# Tuning a nanobody against a Micromonosporaceae thioredoxin

The starting design is a nanobody with no reliable modelled position on its target, a thiol-disulfide isomerase/thioredoxin from Micromonosporaceae, possibly one domain of a larger protein.

Target sequence: MADSVVGEGLDRALLERLGVEPGRVTLLQFSTAFCAPCRAVRRISAEVAALLPEVRHVEVDAESHLDEVRALEIGRTPTLLILDAGGRVTRRATGVPTKPQLIAALAGLLAA

Starting nanobody: EVQLVESGGGLVQAGGSLRLSCVASGIILSKGLMAWYRQPPGNERDWVATIVGGEIYYADSVKGRFTVSRDNAKNTLYLQMNSLEPEDTATYYCWDSRYKIWGQGTLVTVSS

Folding the sequences together gives this model.
Amino acid sequence: MADSVVGEGLDRALLERLGVEPGRVTLLQFSTAFCAPCRAVRRISAEVAALLPEVRHVEVDAESHLDEVRALEIGRTPTLLILDAGGRVTRRATGVPTKPQLIAALAGLLAA
Amino acid sequence: EVQLVESGGGLVQAGGSLRLSCVASGIILSKGLMAWYRQPPGNERDWVATIVGGEIYYADSVKGRFTVSRDNAKNTLYLQMNSLEPEDTATYYCWDSRYKIWGQGTLVTVSS
């Protein structure tokens, strides 16, 4: 299953506009209003971030960030990007990941 | 001198069981994420299981056959491996997220 996206680091100005801080692993979530699956991703991501102090959850309103959405090729919400400490996208998931999938991805990233 | 030392590996026939131990020294067993990984011969290291916040998560390939437990009094993390298959042949490692350390590994060989 090709469920990850590996790419170059994102533009630092773009990351700043999205509220992403360098130096930490980030769960970067794109959401819209009135989105039940987005609420599920928010809950799961917040729970995981609470367990792992090296991980931060950042949620972005896609409708307020259309330029960034286009730049990152976000085609649907929810979309969750996992960024390493350098700001590189290591994984992209649409829909609602399971908590075990998220833990597995983060464990591998933190162990590298 | 923080260390993790794995033990309990060996040669076992398919269908058999082994219990691996990961003894922590120089630290109190972490409240952070601890994990078991394995590296099959000639392959990359694969995630096996994670314990974090009192919850335990397993890779799909081992779910139902492997069980993680922790004995805080002995400062030890365990991996009980049942119904072993030749595909489980690997060097098994434990990892601690807070100290970012690996053990040296213990070899498990499952013969058909």

Nothing here is tested in a laboratory, so all structures and binding effects are predictions. Numbering runs sequentially along each chain and follows no antibody scheme. Each trial makes replacements in the parent, the best binder so far.

## Trial 1: L33T

Problem: Leu33, in CDR1, has no dependable contacts yet. What does a smaller, polar threonine do here?

Solution: Predicted binding is weaker, and the parent stays. Neither design docks convincingly, so contacts offer no explanation.

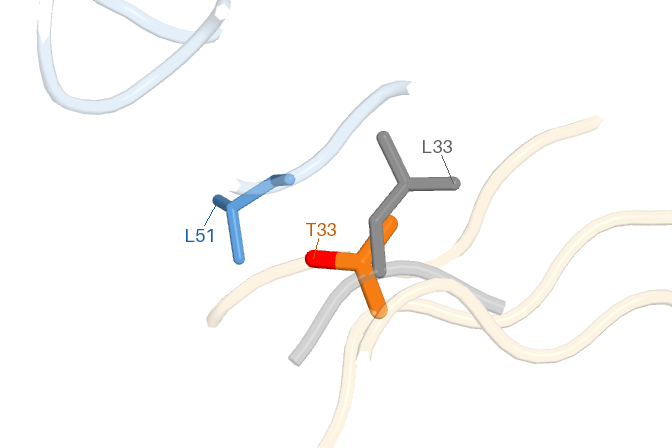
L33T near target Leu51, with the old binder overlaid on the new pose, the old side chain gray, the new one orange and the target blue. Only one of the repeated predictions is pictured each time, with dashes for its possible hydrogen bonds; the text follows the consensus of the predictions, so the two can differ.

## Trial 2: S97Q

Problem: Ser97, in CDR3, likewise has no established partner. How does the longer glutamine fare?

Solution: S97Q ranks better and becomes the parent. The nanobody now docks credibly, with Gln97 hydrogen bonding to target Glu54 and resting against target Leu110. Its extra reach probably helps.

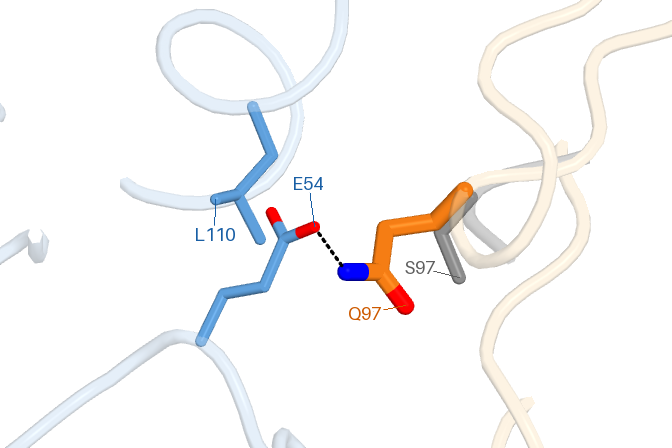
S97Q with target Glu54 and Leu110.

## Trial 3: E55Q, Y57I and W95H

Problem: In CDR2, Glu55 forms a salt bridge with target Lys99, and Tyr57 lies against target Lys99, Pro100 and Ile103. In CDR3, Trp95 meets target Leu110 and Ala111. What follows from changing all three?

Solution: The calculation disfavors the set, which is dropped. The docking becomes uncertain. Losing a charge pair and two broad rings could each contribute.

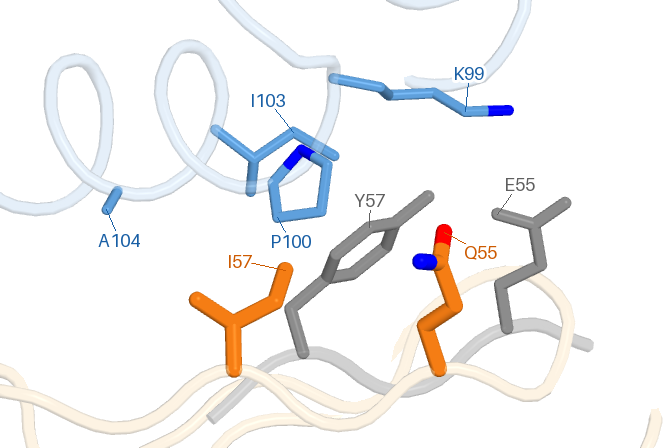
Y57I and E55Q with target Lys99, Pro100, Ile103 and Ala104.

## Trial 4: L33F, V52E and G53E

Problem: Leu33 touches target Leu52. In CDR2, Val52 sits against target Leu51, which Gly53 only grazes. How do a ring and two acids suit these leucines?

Solution: Predicted affinity is far lower, and the parent stands. No dependable pose remains. Acids beside a hydrophobic patch may pay for shedding water, though no single replacement can be blamed.

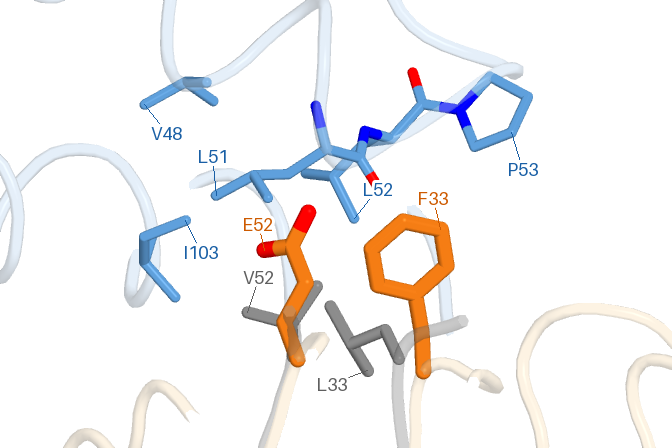
V52E and L33F overlaid on the parent's pose, near target Leu51, Leu52 and Ile103.

## Trial 5: G53M

Problem: Gly53 has no side chain and just brushes target Leu51. What if it becomes methionine?

Solution: G53M ranks worse and is set aside. The model no longer places the binder reliably. Methionine ought to suit a leucine neighbor, so the cause is unclear.

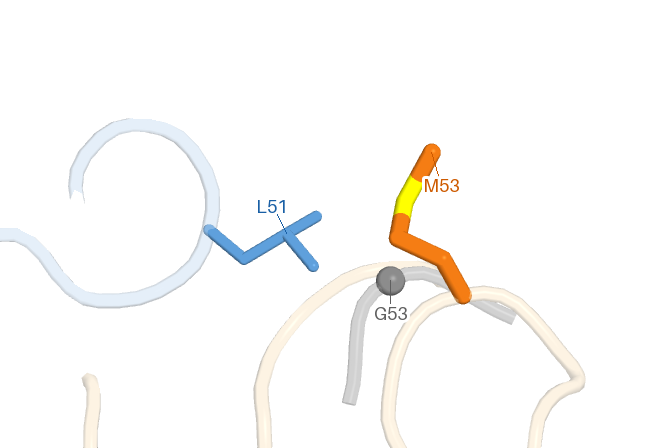
G53M beside target Leu51.

## Trial 6: L33E

Problem: Leu33 makes a hydrophobic contact with target Leu52. What is the effect of glutamate here?

Solution: It is predicted to be strongly deleterious, so Leu33 stays. The pose becomes doubtful, probably because a carboxylate finds nothing to offset its charge against leucine.

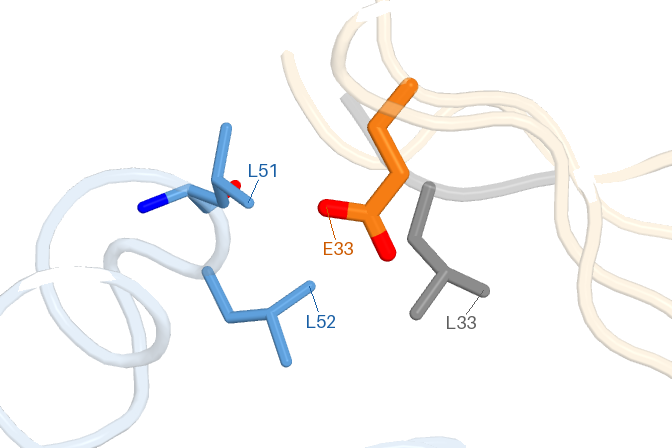
L33E with target Leu51 and Leu52.

## Trial 7: L33W

Problem: Leu33 still leans on target Leu52. How does the much larger tryptophan compare?

Solution: Predicted binding is far stronger, making this the new parent. Trp33 keeps target Leu52 and adds the helix residues Ile103, Ala107 and Leu110, while binder Trp95 gives up its Leu110 contact. The broad indole seems to span a hydrophobic surface that leucine only partly covers.

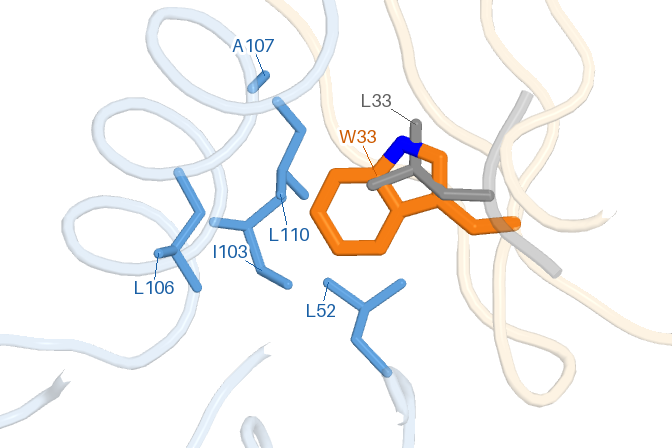
L33W among target Leu52, Ile103, Leu106, Ala107 and Leu110.

## Trial 8: W33R and W95Y

Problem: Trp33 covers target Leu52, Ile103, Ala107 and Leu110, and Trp95 touches target Ala111. What do arginine and tyrosine do in their places?

Solution: The pair ranks far worse, and both tryptophans stay. The docking is unresolved. A charge in the hydrophobic patch is a plausible cause, as with L33E, but W95Y may share the cost.

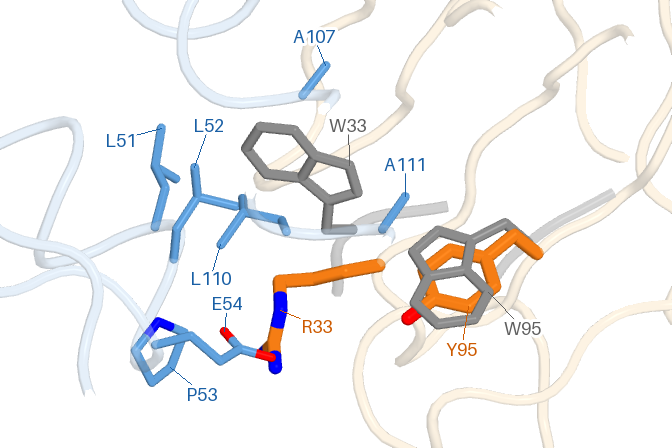
W33R and W95Y near target Leu52, Ala107, Leu110 and Ala111.

## Trial 9: G53A

Problem: Gly53 remains at the fringe of target Leu51. What does adding a methyl group do?

Solution: G53A is predicted to be neutral, and the parent is kept. Ala53 also only skims target Leu51, apparently fitting without adding useful contact.

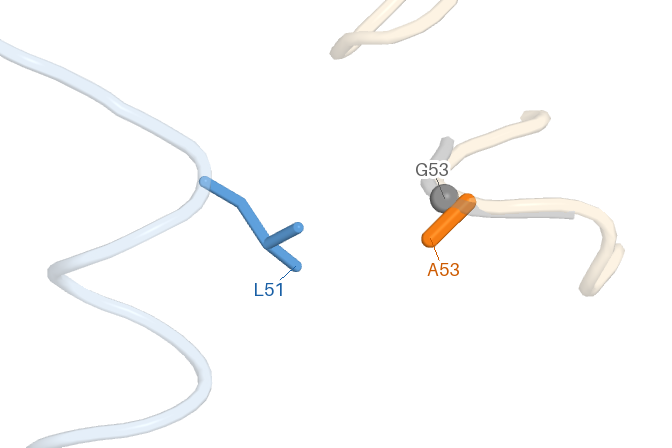
G53A next to target Leu51.

## Trial 10: T50R

Problem: Thr50, in the binder's CDR2, lightly touches target Ile103 and Ala107. How does a long, charged arginine fare?

Solution: The calculation strongly disfavors it, and Thr50 remains. No convincing pose emerges. Arginine may crowd the helix face that Trp33 covers, bringing a charge to nonpolar surroundings.

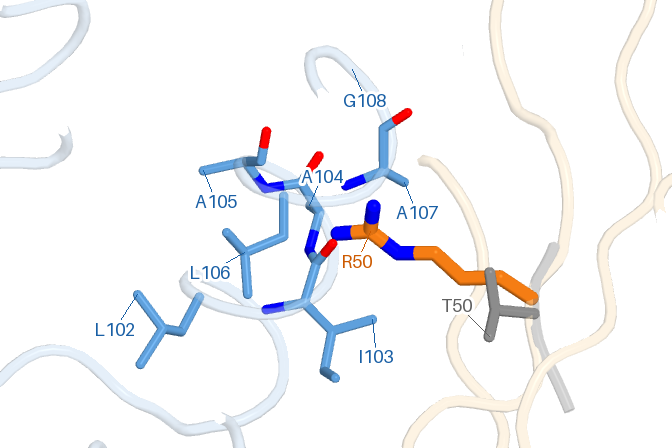
T50R overlaid on the parent's pose, by the target stretch from Leu102 to Gly108.

## Trial 11: K100H

Problem: Lys100, in CDR3, forms a salt bridge with target Glu54. What happens with histidine instead?

Solution: Predicted affinity is much lower, so the parent holds. The binder's placement turns uncertain. Shorter and mostly uncharged, histidine is unlikely to keep the bridge, although that loss may not be the whole explanation.

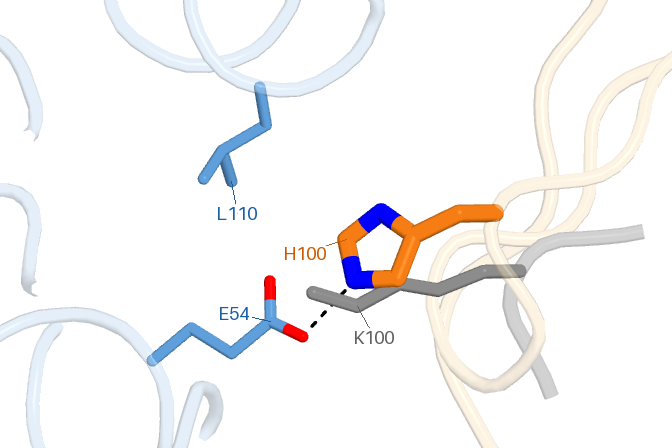
K100H with target Glu54 and Leu110.

## Trial 12: V52Y, G53I and Q97V

Problem: Val52 and, faintly, Gly53 meet target Leu51. Gln97 touches target Leu52, Glu54 and Leu110 and hydrogen bonds to Glu54. How does this more hydrophobic trio compare?

Solution: It ranks far worse and is discarded. There is no trustworthy pose. Extra bulk in CDR2 or lost reach at position 97 could be responsible.

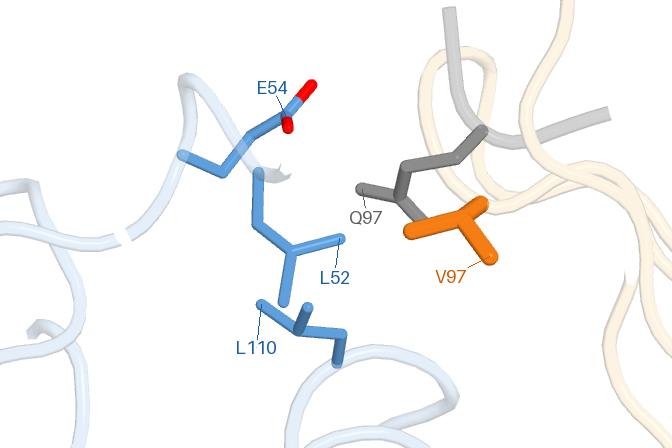
Q97V with target Leu52, Glu54 and Leu110.

## Trial 13: Y57V and W95N

Problem: Tyr57 rests on target Pro100 and Ile103, and Trp95 on target Ala111. What comes of shrinking both?

Solution: Predicted binding is weaker, leaving the parent in place. Val57 keeps both partners, but Asn95 has no lasting contact. Binder Trp33 trades target Ala107 for Leu106, and Gln97 loses its hydrogen bond, while binder Val52 and Glu55 gain packing on target Ile103 and Lys99, respectively. The rings may help hold the binder in register.

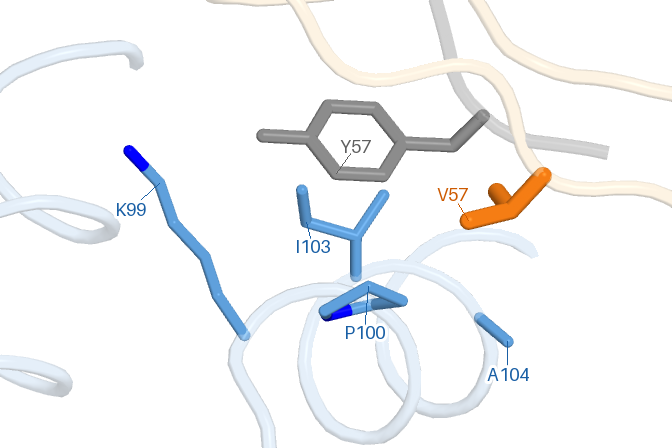
Y57V with target Lys99, Pro100, Ile103 and Ala104.

## Trial 14: V52I, G53N and K100R

Problem: Val52 contacts target Leu51, Gly53 grazes it, and Lys100 pairs with target Glu54. What do two conservative replacements and an asparagine bring?

Solution: Together they are predicted to be highly deleterious and are not kept. The pose is no longer dependable. Hydrophobicity at 52 and charge at 100 are preserved, so shape may matter, but the cause is unresolved.

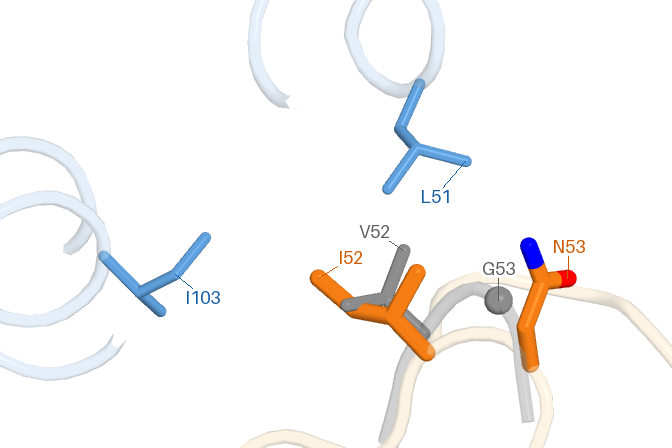
V52I and G53N near target Leu51 and Ile103.

## Trial 15: Y57W and K100H

Problem: Tyr57 lies on target Pro100 and Ile103, while Lys100 bridges to target Glu54. How does a larger ring combine with histidine?

Solution: Predicted affinity is far lower, and the parent continues. The binder finds no settled position. K100H alone ranks far worse too, so this says little about Trp57.

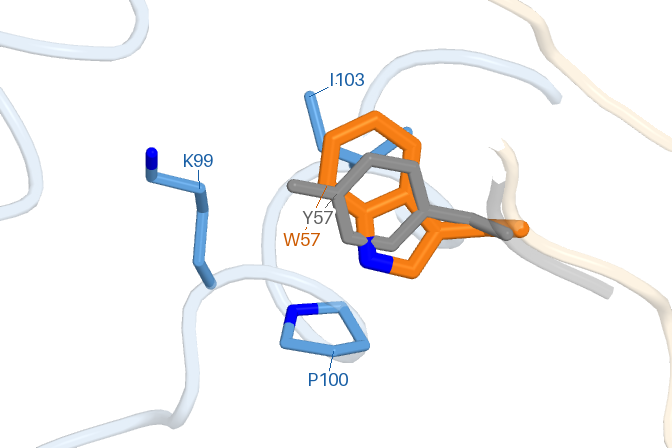
Y57W with target Lys99, Pro100 and Ile103.

## Trial 16: G53K and R98S

Problem: Gly53 hardly reaches target Leu51, and Arg98, in CDR3, has no persistent target contact. What do lysine and serine change?

Solution: The calculation favors the pair, and both pass into the new parent. Lys53 lies along target Leu51 and hydrogen bonds to the backbone of target Ala50, while Ser98 stays out of contact. Lysine offers a hydrocarbon stem with a donor at its tip, which methionine lacks. That may explain the gain, though R98S could contribute.

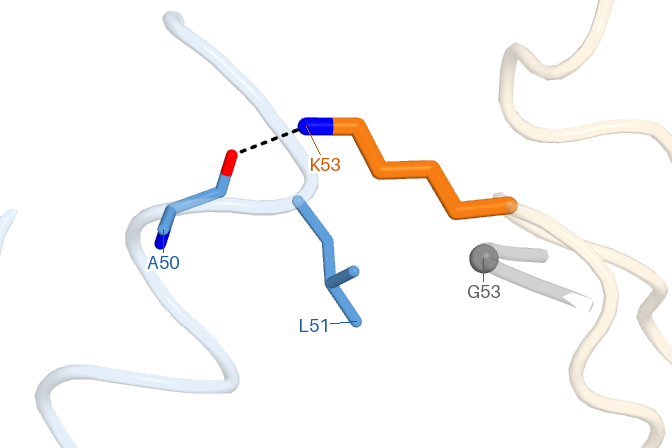
G53K with target Ala50 and Leu51.

## Trial 17: K31D, Y57F and Q97L

Problem: Lys31, in CDR1, has no steady partner. Tyr57 touches target Lys99, Pro100 and Ile103, and Gln97 hydrogen bonds to target Glu54 and meets target Leu110. How does this combination fare?

Solution: Predicted binding is stronger, and all three carry forward. Phe57 keeps tyrosine's partners and adds target Leu51, as binder Glu55 now does too. Leu97 packs against target Glu54 and Leu110, while Asp31 makes no lasting contact. Both the hydrogen bond and binder Lys100's salt bridge to Glu54 disappear. Nonpolar packing may outweigh them, but the credit cannot be divided.

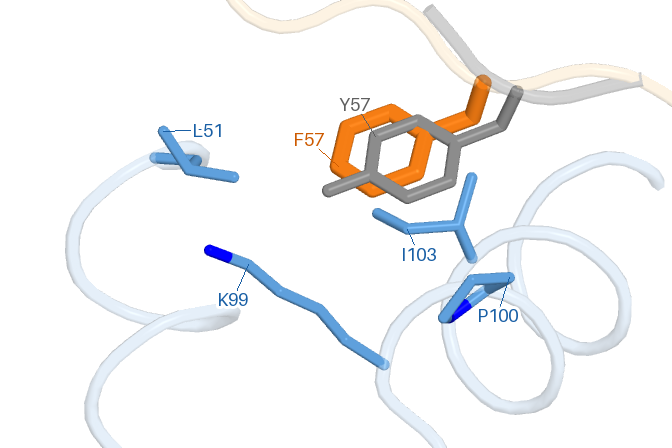
Y57F with target Leu51, Lys99, Pro100 and Ile103.

## Trial 18: I28T and M34L

Problem: Ile28 and Met34, both in CDR1, make no sustained contact with the target. What is the effect of threonine and leucine?

Solution: The pair ranks better and is kept. Neither new residue holds a target contact, so the interface does not explain the gain. An effect on loop shape is possible.

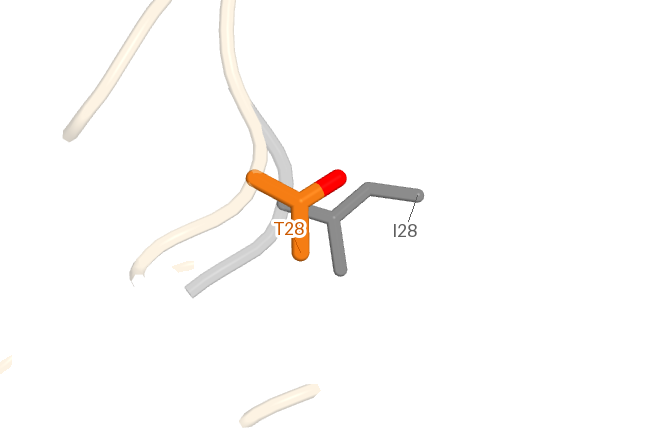
I28T, with no target residue near enough to draw.

## The final design

The best design carries I28T, K31D, L33W, M34L, G53K, Y57F, S97L and R98S. It ranks far better than the start, and its interface is predicted with confidence.

Final nanobody: EVQLVESGGGLVQAGGSLRLSCVASGITLSDGWLAWYRQPPGNERDWVATIVKGEIFYADSVKGRFTVSRDNAKNTLYLQMNSLEPEDTATYYCWDLSYKIWGQGTLVTVSS

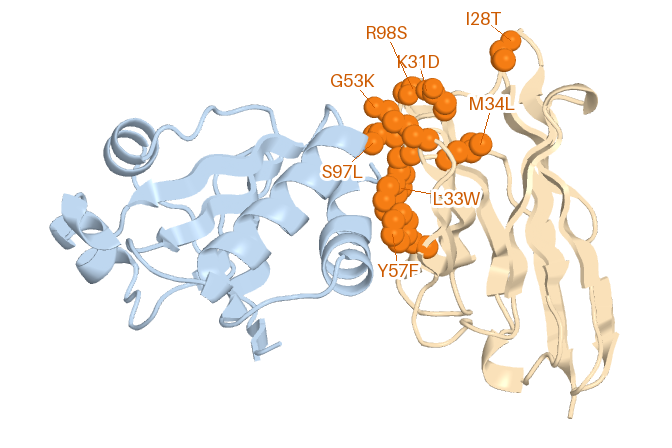
The final complex, with the target pale blue, the binder pale orange and side chains that differ from the start as orange spheres.

## What this target wants from a binder

The predictions favor broad hydrophobic coverage of target Leu51, Leu52 and the helical face from Lys99 to Leu110. Tryptophan at binder position 33 has the clearest support, spanning target Leu52, Ile103, Ala107 and Leu110.

Unchanged aromatic residues extend that coverage. Framework Trp47 lies on target Ile103, Ala104 and Ala107. Framework Tyr37 and Trp102 join CDR3 Trp95 around target Ala111, with Tyr37 and Trp95 hydrogen bonding to the target backbone at Ala107 and Leu110, respectively.

In CDR2, the favored design has a compact Val52 against target Leu51, a long donor in Lys53 reaching the target Ala50 backbone, an acidic Glu55 paired with target Lys99, and a nonpolar ring in Phe57. Position 97 appears to need enough length to reach target Glu54 and Leu110, which glutamine and leucine both supply. Most of these preferences come from combined replacements and are less certain.

The calculation disfavors charge at binder position 33, arginine at 50, methionine at 53 and histidine at 100, even though the Lys100 salt bridge is absent from the final model. Every combination that replaces binder Val52 or Trp95 also ranks worse, so the predictions favor leaving both in place.